# Recognising a Helical Face of Ribosomal Protein uL29: A Case Study in Antibody Design

The target is the bacterial large ribosomal subunit protein uL29, which sits near the exit of the ribosome's peptide tunnel. The binder is an antibody Fv, a heavy and a light variable domain. Each chain is numbered sequentially from its first residue.

Target sequence: MADAYKVADLRAKSADELQALLLDLKREQLNLRFQAATGQSEGQGRVRLLRRAIARIKTVAHQSKNSAGAKTSAAKS

Starting antibody, heavy and light chains: VH: QVQLVQSGAEVKKPGSSVKVSCKASGGTFRSYDLSWVRQAPGQGLEWMGGIKPGSGTPNYAQKFQGRVTITADESTSTAYMELSSLRSEDTAVYYCARSRIVTRAFRFWGQGTLVTVSS VL: DIVMTQSPDSLAVSLGERATINCKSSQSLLDSFLRINYLAWYQQKPGQPPKLLIYWAFVRASGVPDRFSGSGSGTDFTLTISSLQAEDVAVYYCQQSVSEPLTFGQGTKVEIK

A model of the two together, with the target as the first chain:
Amino acid sequence: MADAYKVADLRAKSADELQALLLDLKREQLNLRFQAATGQSEGQGRVRLLRRAIARIKTVAHQSKNSAGAKTSAAKS
Amino acid sequence: QVQLVQSGAEVKKPGSSVKVSCKASGGTFRSYDLSWVRQAPGQGLEWMGGIKPGSGTPNYAQKFQGRVTITADESTSTAYMELSSLRSEDTAVYYCARSRIVTRAFRFWGQGTLVTVSS
Amino acid sequence: DIVMTQSPDSLAVSLGERATINCKSSQSLLDSFLRINYLAWYQQKPGQPPKLLIYWAFVRASGVPDRFSGSGSGTDFTLTISSLQAEDVAVYYCQQSVSEPLTFGQGTKVEIK
């Protein structure tokens, strides 16, 4: 099964996996900006789409951290 | 950059097993998956399976399920592919290749390992 | 399994002329979230491993000359070599990475006419 940027699939990933995915997406954004600046590809629309993936991953990572914290707090109560 | 160096060529008899190694240098980034791809003489490329470095979970093409085992040793940055119950049809060059998670394309390839299965 | 079919099986092109290779998939390679096609093109010369040329149907890999371009979406894709050079004599493969098992086209051999 290929990894997808669906929220459910992202929630199944570890924090380390999410961070690796973020780094790879940011590398690709830079590559597409470079290719667009040199006229070598239709990269600018893709740069914007990658921003949406990055934002979604950051949101899921934040929600997972909050959920883990909430569960830990509930167990202590 | 990532470099992949594979073990040397092997000559095997039908019914035996072969284990090919693939040592990575230049990084252990979790942003890369590892796959094994083979090519019979004069033929095209065939994906056999892969392994995710972080989880260590292998996945296999159905054709090879039950005969192939893919493992990785993170401490030595080395992956292995073992193919059992060898037949003459398994004569091929076996490549390890690493893909970036985002692009899902094989950017880095090992040099290939020729496995010859003959009686 | 997604079947990848290339055409033609072989192609002879004069130096400096355009070479065009087609690839058709049995299922769409378009990702609905990113609207990216998970289609790659590789070049392979005898005795060498494949070399990545194009990913996401159109993005050139680092170090690949700009005479190589990719286009298409969904199920129909094209690799174009705008001005064939002697060093471009090779076999070219398309490959999908939407779903496992990952699959390659049968290859297209490009030669100098």

## The site and the starting antibody

Every structure and every binding effect described here was computed; none was measured at the bench.

The site lies mainly on helices. One stretch offers acids (D16, E17, D24, E28) interspersed with A20, L21 and R27. Another offers L49, L50, R52, A53 and R56, with E42 and R46 nearby. The target's first residues, M1 to Y5, form a loop beside them.

In the starting model, heavy R100 formed salt bridges with D24 and E28, while heavy I101 and V102 packed against L21, D24 and L25. Light F33 and L34 covered Y5 and the second helical stretch. Light Y55 hydrogen-bonded to E28 and N31, and light W56 lay on E28 and L50.

## CDR-H3 and its light-chain neighbours

The first variant combined heavy T103R with light F58D. Heavy T103, in CDR-H3, had made only marginal contact with target E28; light F58, in CDR-L2, had packed on E42 and R46. Following T103R and F58D, binding to the target was predicted to be greatly enhanced, and the pair became the current lead. Heavy R103 now packed on E28 and formed a salt bridge with it, while light D58 formed one with R46. Matching opposite charges probably helped, though the two contributions cannot be separated.

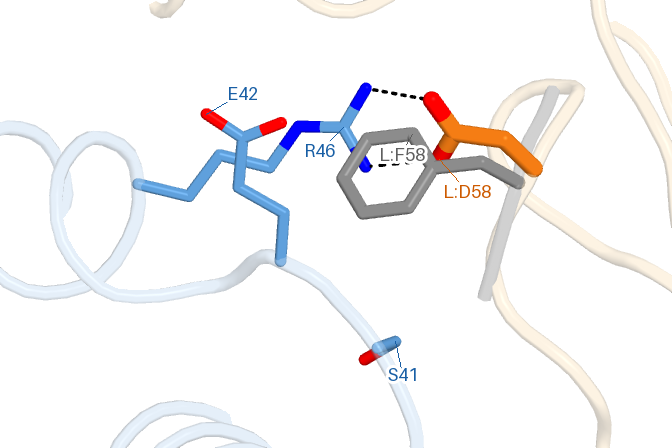
Light F58D near target residues S41, E42 and R46, with the old side chain in gray, the new one in orange and the target in blue. In every panel, a dashed line is a polar contact in that particular model; the description keeps to bonds found in a majority of the models.

The next variant was light F33S, in CDR-L1. F33 had packed on Y5, R52, A53 and R56. The predicted interface with F33S was likely better than that of the current lead, and the mutation was carried forward. S33 kept its contact with Y5 and gained hydrogen bonds to D3 and R56. A small polar side chain probably suited these charged neighbours better than a bulky aromatic one.

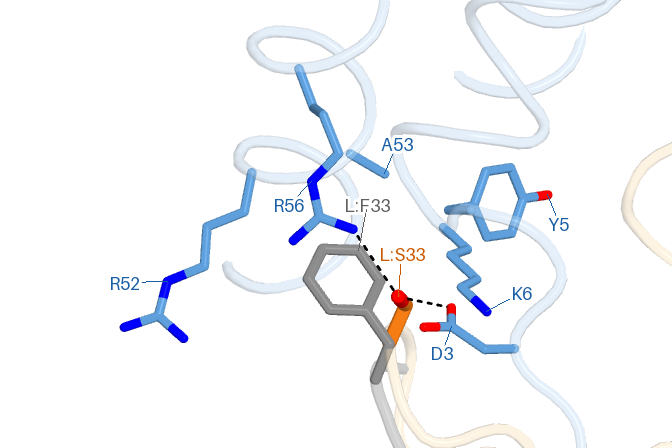
Light F33S, shown with target residues D3, Y5, K6, R52, A53 and R56.

Two CDR-H3 mutations followed together, heavy R100H and R104Y. R100 had bridged D24 and E28, hydrogen-bonded to the backbone of D24 and packed on D24 and R27, despite the like charge of R27. R104 had scarcely met A4. Against the current lead, the R100H and R104Y pair was predicted to lose on binding by a wide margin, so the lead stood. The model gave no dependable placement for either new side chain. Losing arginine's full charge beside two acids is a plausible cause, but the pairing leaves it unproven.

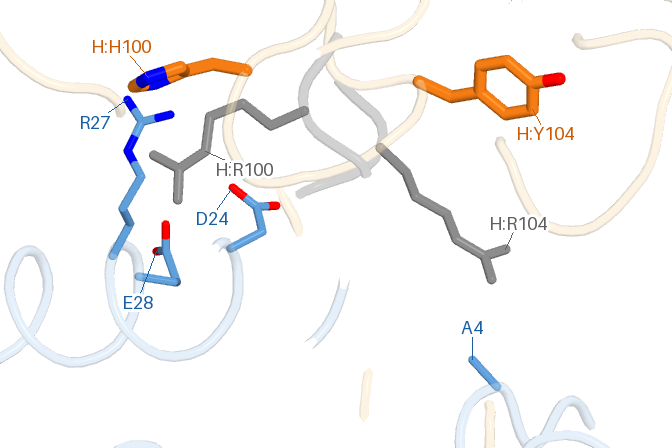
Heavy R100H and R104Y, with the variant laid onto the earlier design's pose, near target residues A4, D24, R27 and E28.

## CDR-L1 and light Y55

Light L30Q and Y55L were tried together. L30, in CDR-L1, had shared a backbone-to-backbone hydrogen bond with A2; Y55, a framework residue, had packed on E28 and hydrogen-bonded to E28 and N31. In this antibody, L30Q with Y55L was predicted to reduce binding, and the lead was kept. Q30 made only slight contact with M1 and A2, and L55 had no steady contact. Heavy V102 gained packing on E28 as heavy R103 lost it. Leucine cannot replace tyrosine's polar contacts, which may explain part of the loss.

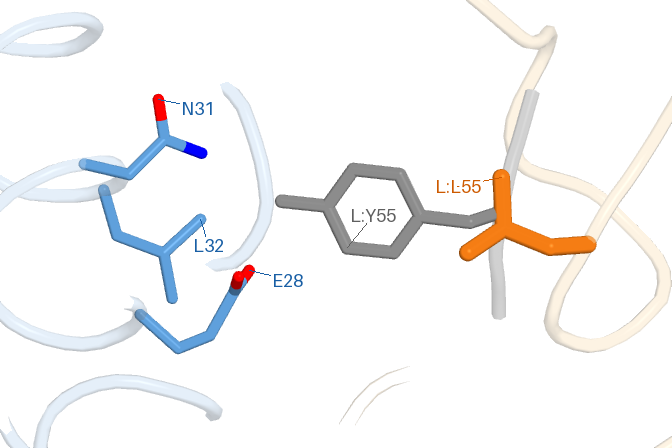
Light Y55L, shown with target residues E28, N31 and L32.

Light L34Q and Y38N came next, both in CDR-L1. L34 had packed on Y5, L49 and L50, and Y38 on A4. Following L34Q and Y38N, binding to the target was predicted to be much reduced; neither mutation was retained. The antibody settled in a different pose, with Q34 touching only L49 and N38 making no steady contact. A polar amide probably suited this largely nonpolar pocket poorly, although the changed pose and the paired mutation blur the comparison.

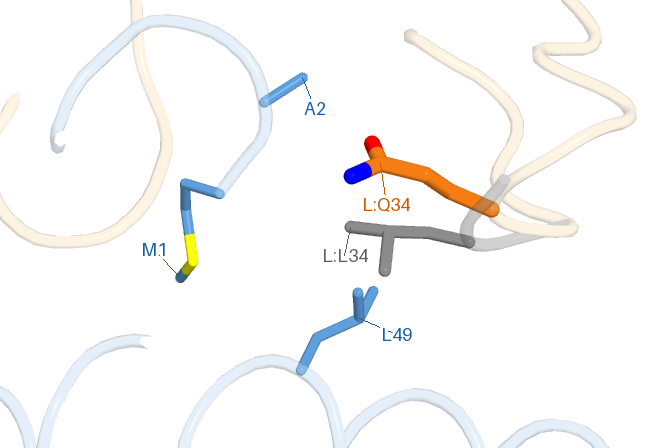
Light L34Q near target residues M1, A2 and L49, with the old binder laid onto the new pose.

Heavy I101M was then paired with light L34W. The backbone of I101 had hydrogen-bonded to D24, and L34 still packed on Y5, L49 and L50. The predicted interface with I101M and L34W was likely far worse than that of the current lead, which remained in place. Neither new side chain could be placed with confidence, so the contacts do not explain the result. Tryptophan's greater bulk at position 34 is one possible difficulty.

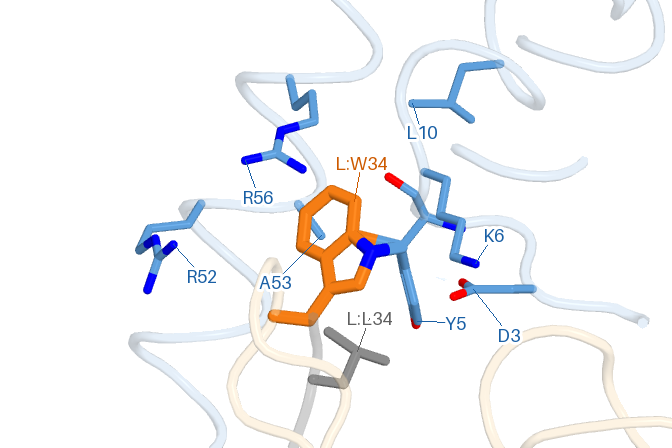
Light L34W, shown with target residues D3, Y5, K6, L10, R52, A53 and R56.

Light S33I tested position 33 alone. S33 had hydrogen-bonded to D3 and R56 while packing on Y5. Against the current lead, S33I was predicted to lose on binding, and S33 was kept. I33 still packed on Y5 but had no hydrogen bond to either charged residue. Nearby, light L30 and S32 lost backbone hydrogen bonds with A2, and S32 left M1, while light V98 gained packing on A2. The loss of polar contacts probably outweighed that gain.

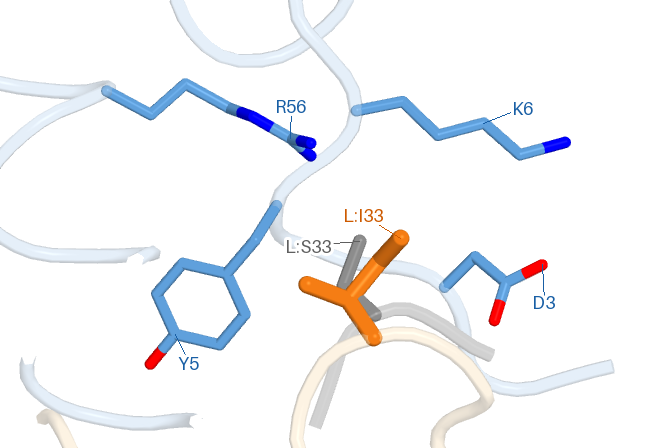
Light S33I near target residues D3, Y5, K6 and R56.

Light Y55F removed only a hydroxyl group from the framework tyrosine that met E28 and N31. In this antibody, Y55F was predicted to reduce binding, so Y55 stayed. F55 had no steady target contact, even though heavy Y32 gained a hydrogen bond to R27 and light D31 gained packing on A4. The missing hydroxyl is the likeliest cause: keeping the aromatic ring was not enough.

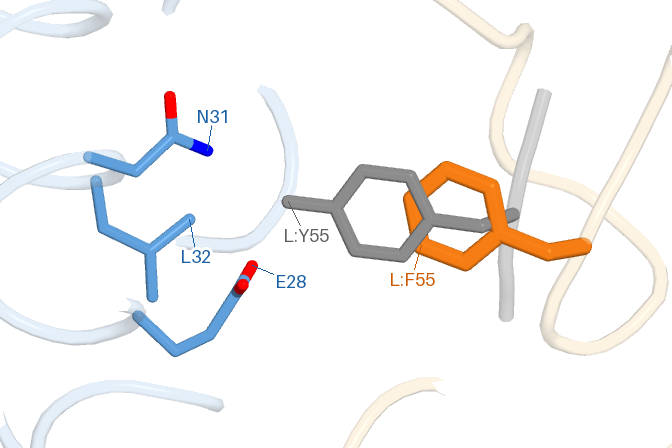
Light Y55F, shown with target residues E28, N31 and L32.

## CDR-H1, CDR-L2 and the centre of the interface

Heavy S31F, in CDR-H1, was combined with light V98I, in CDR-L3. S31 had packed on D24, and V98 had lightly brushed A2. Following S31F and V98I, binding to the target was predicted to be reduced, and the lead did not change. F31 packed on A20 and L23, and I98 on A2. Light D31 and S33 gained hydrogen bonds to the backbones of D3 and Y5, respectively. However, S33 lost its bond to R56, and light L30 its backbone bond with A2. Those polar losses may have offset the added nonpolar contact.

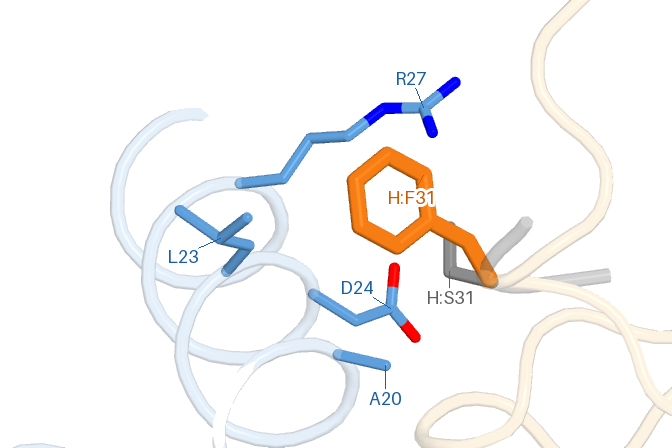
Heavy S31F near target residues A20, L23, D24 and R27.

Light V59Q addressed CDR-L2. V59 had made only faint contact with L32, Q35 and R46. The predicted interface with V59Q was likely equal to that of the current lead, and the mutation was not carried forward. Q59 still made faint contact with Q35 and R46. Heavy R100 lost its hydrogen bond to the D24 backbone, heavy R103 its packing on E28, and light Y55 its hydrogen bond to E28. Why these losses left the prediction level is not clear from the contacts.

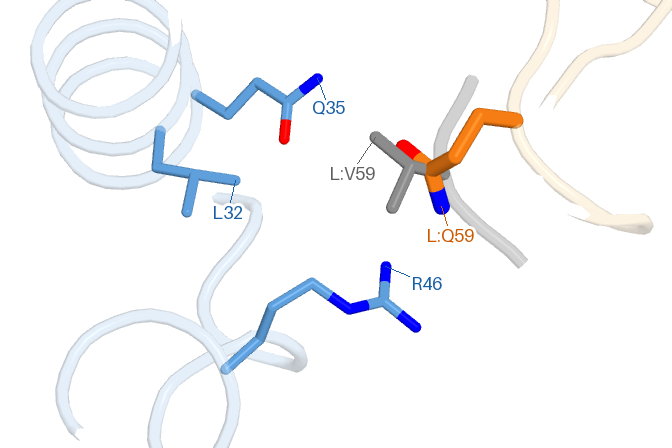
Light V59Q, shown with target residues L32, Q35 and R46.

Light R35M and I36F changed two neighbours in CDR-L1. R35 had packed on L49 and I36 on R46. Against the current lead, R35M with I36F was predicted to lose on binding, and both original residues were retained. M35 and F36 kept those same contacts, so the mutated positions themselves offer little explanation. Light Y55 lost its packing on E28 and its hydrogen bond to N31, which may have contributed.

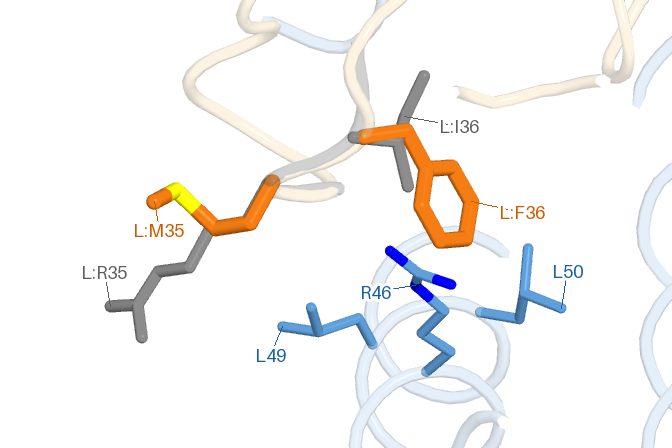
Light R35M and I36F near target residues R46, L49 and L50.

Heavy V102R and light Y38Q were examined together. V102 had packed on D24 and L25, with its backbone hydrogen-bonded to D24; Y38 had packed on A4. In this antibody, V102R with Y38Q was predicted to reduce binding severely, and the lead held. Neither replacement had a reliable position in the model. Arginine is much larger than valine and charged, so it may have fitted poorly beside L25, but Y38Q could also have contributed.

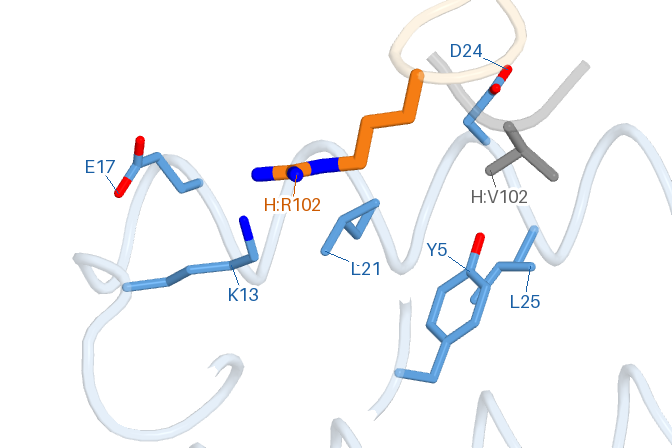
Heavy V102R, with the variant laid onto the earlier design's pose, near target residues Y5, K13, E17, L21, D24 and L25.

## CDR-H2 and the loops beside it

Heavy G54V, in CDR-H2, was joined by light L30V. G54 had no steady target contact, while L30 shared its backbone hydrogen bond with A2. Following G54V and L30V, binding to the target was predicted to be enhanced, and the pair entered the current lead. V54 packed on D16, E17 and A20. V30 kept the backbone bond and added packing on M1. Heavy R30 gained a salt bridge with D16, and heavy Y32 a hydrogen bond to R27, although light R35 now sat near the like-charged R52. The added nonpolar contact probably helped, but the mutations were not tested separately.

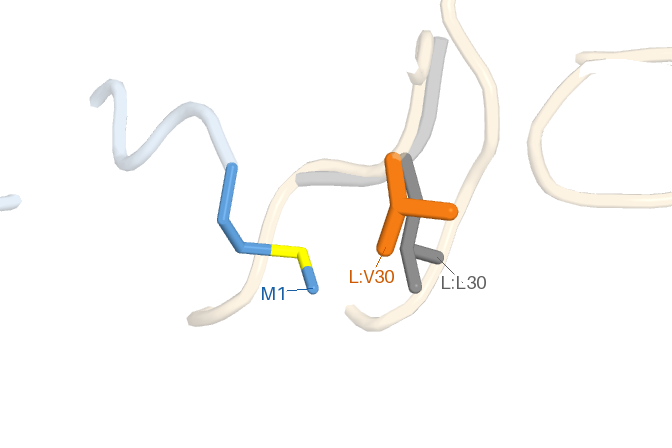
Light L30V, shown with target residue M1.

Heavy I101W and R103Y returned to CDR-H3. I101 had packed on A20 and D24, with a backbone hydrogen bond to D24; R103 had packed on E28 and bridged it. The predicted interface with I101W and R103Y was likely far worse than that of the current lead, so neither was adopted. W101 reached A4, Y5, K13 and L21, while Y103 packed on E28 without a salt bridge. Light L34 gained packing on A53, but heavy Y32 lost R27, and heavy R100 lost its packing there and its bond to the D24 backbone. Losing the charge at 103 may have contributed.

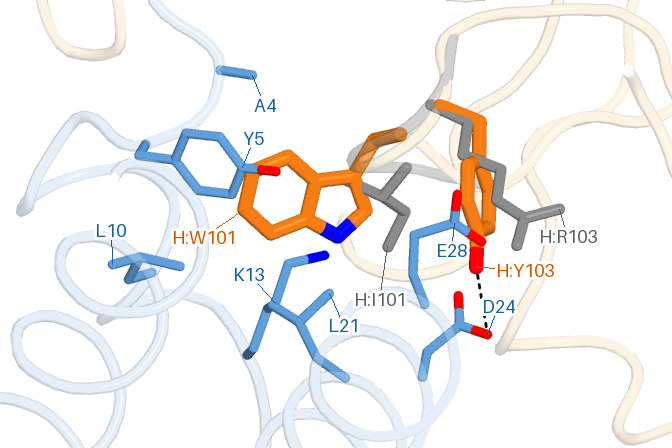
Heavy I101W and R103Y near target residues A4, Y5, L10, K13, L21, D24 and E28, with the old binder laid onto the new pose.

Light D31T tested a CDR-L1 acid that hydrogen-bonded to the backbone of A4 while sitting near the like-charged D3. Against the current lead, D31T was predicted to lose on binding, and D31 remained. T31 packed on D3 but lost the bond to A4. Light V30 lost its contacts with M1 and A2, and heavy I101 its packing on D24. New contacts included heavy V102 on E28, and hydrogen bonds from heavy R104 to the M1 backbone and from the light S33 backbone to D3. Relieving the like-charge contact apparently did not repay the losses.

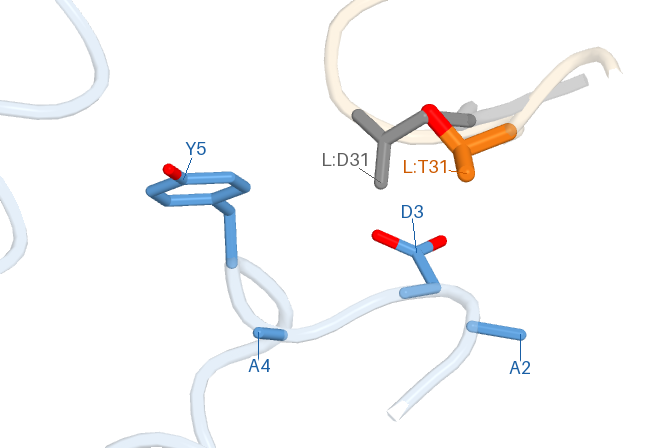
Light D31T, shown with target residues A2, D3, A4 and Y5.

Heavy V54I and R100L were introduced together. V54 had packed on D16, E17 and A20, and R100 had joined D24 and E28 through salt bridges. In this antibody, V54I with R100L was predicted to reduce binding severely, and the lead was unchanged. Neither new side chain was placed reliably. Leucine cannot form R100's salt bridges, a likely source of trouble; the effect of V54I remains unknown.

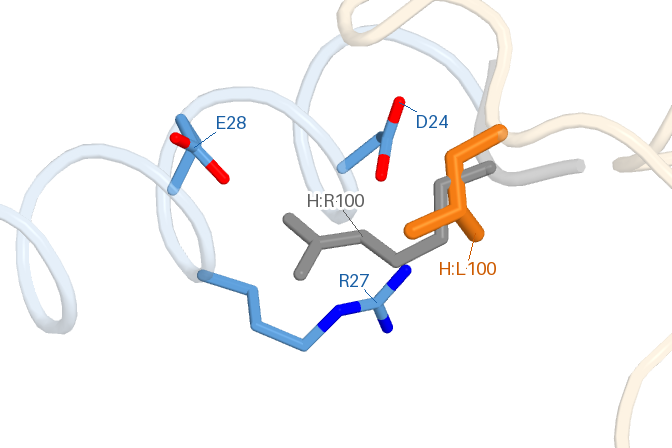
Heavy R100L near target residues D24, R27 and E28.

## CDR-L2 and the acidic helix

Light W56K altered a CDR-L2 residue that had packed on E28 and R46. Following W56K, binding to the target was predicted to be greatly reduced, and W56 was kept. K56 had no dependable placement. Lysine could in principle attract E28, but it would repel R46 and lacks tryptophan's broad aromatic surface.

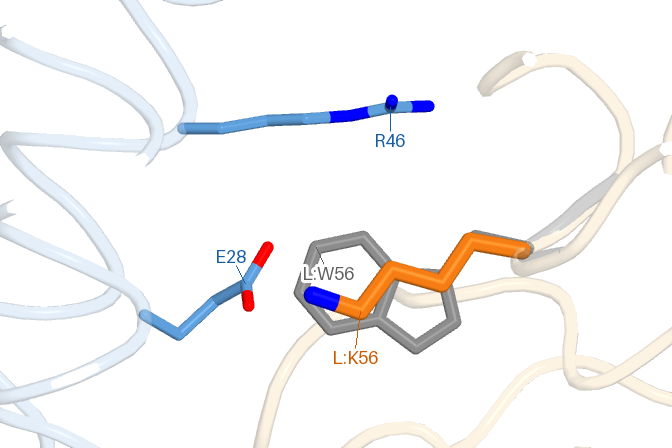
Light W56K, with the variant laid onto the earlier design's pose, near target residues E28 and R46.

Heavy R100K was paired with light R35F. R100 still held D24 and E28, and R35 packed on L49 near R52. The predicted interface with R100K and R35F was likely far worse than that of the current lead, which therefore stood. K100 made only slight contact with D24, and F35 with L49. Heavy Y32 lost R27, heavy I101 its packing on D24, and light V30 its backbone bond with A2. Positive charge alone apparently did not preserve R100's network, though R35F may share the blame.

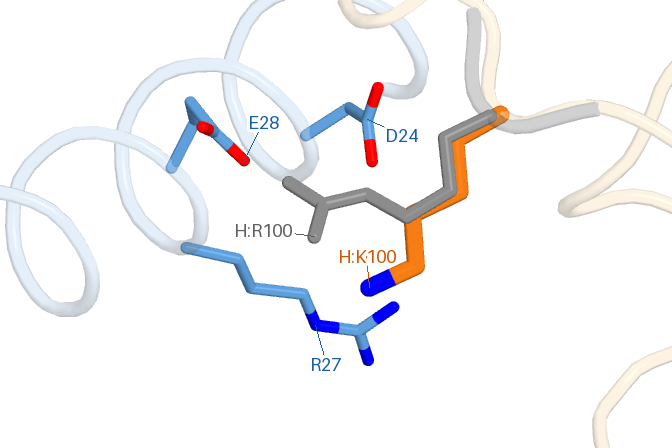
Heavy R100K, shown with target residues D24, R27 and E28.

The best design overall carried heavy G54V and T103R with light L30V, F33S and F58D. It was predicted to bind far better than the starting antibody, with moderate confidence in the modelled interface.

Final antibody, heavy and light chains: VH: QVQLVQSGAEVKKPGSSVKVSCKASGGTFRSYDLSWVRQAPGQGLEWMGGIKPVSGTPNYAQKFQGRVTITADESTSTAYMELSSLRSEDTAVYYCARSRIVRRAFRFWGQGTLVTVSS VL: DIVMTQSPDSLAVSLGERATINCKSSQSLVDSSLRINYLAWYQQKPGQPPKLLIYWADVRASGVPDRFSGSGSGTDFTLTISSLQAEDVAVYYCQQSVSEPLTFGQGTKVEIK

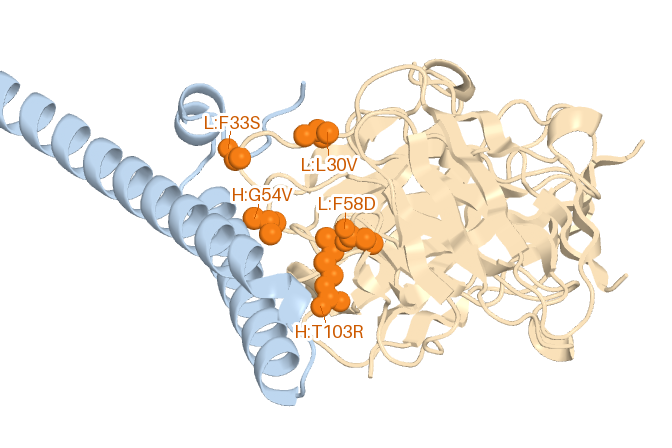
The whole final complex, with the target in pale blue, the antibody in pale orange and the side chains that differ from the start as orange spheres.

## What this target asks of a binder

The predictions favor arginine at heavy 100, facing D24 and E28. Histidine, leucine and lysine all accompanied large losses there, though always alongside another mutation. Arginine at heavy 103 also looks useful against E28, and an acid at light 58 against R46, but neither was tested alone.

Between these charges, the predictions favor keeping isoleucine at heavy 101, valine at heavy 102 and leucine at light 34. Their tested replacements fared much worse, again only in pairs. Valine at heavy 54 offers promising contact with D16, E17 and A20, while valine at light 30 preserves the backbone bond with A2; their separate benefits are unknown.

The clearest lessons come from single mutations. Light 33 favored small, polar serine over phenylalanine or isoleucine. Light 55 needed tyrosine's hydroxyl, light 31 favored aspartate over threonine, and light 56 strongly favored tryptophan over lysine. Light 59 tolerated valine or glutamine equally.

What to avoid, then, is giving up the charges that face D24 and E28, burying D3 and R56 under a purely nonpolar side chain, or assuming that extra bulk or a new contact will repay the loss of an established polar one.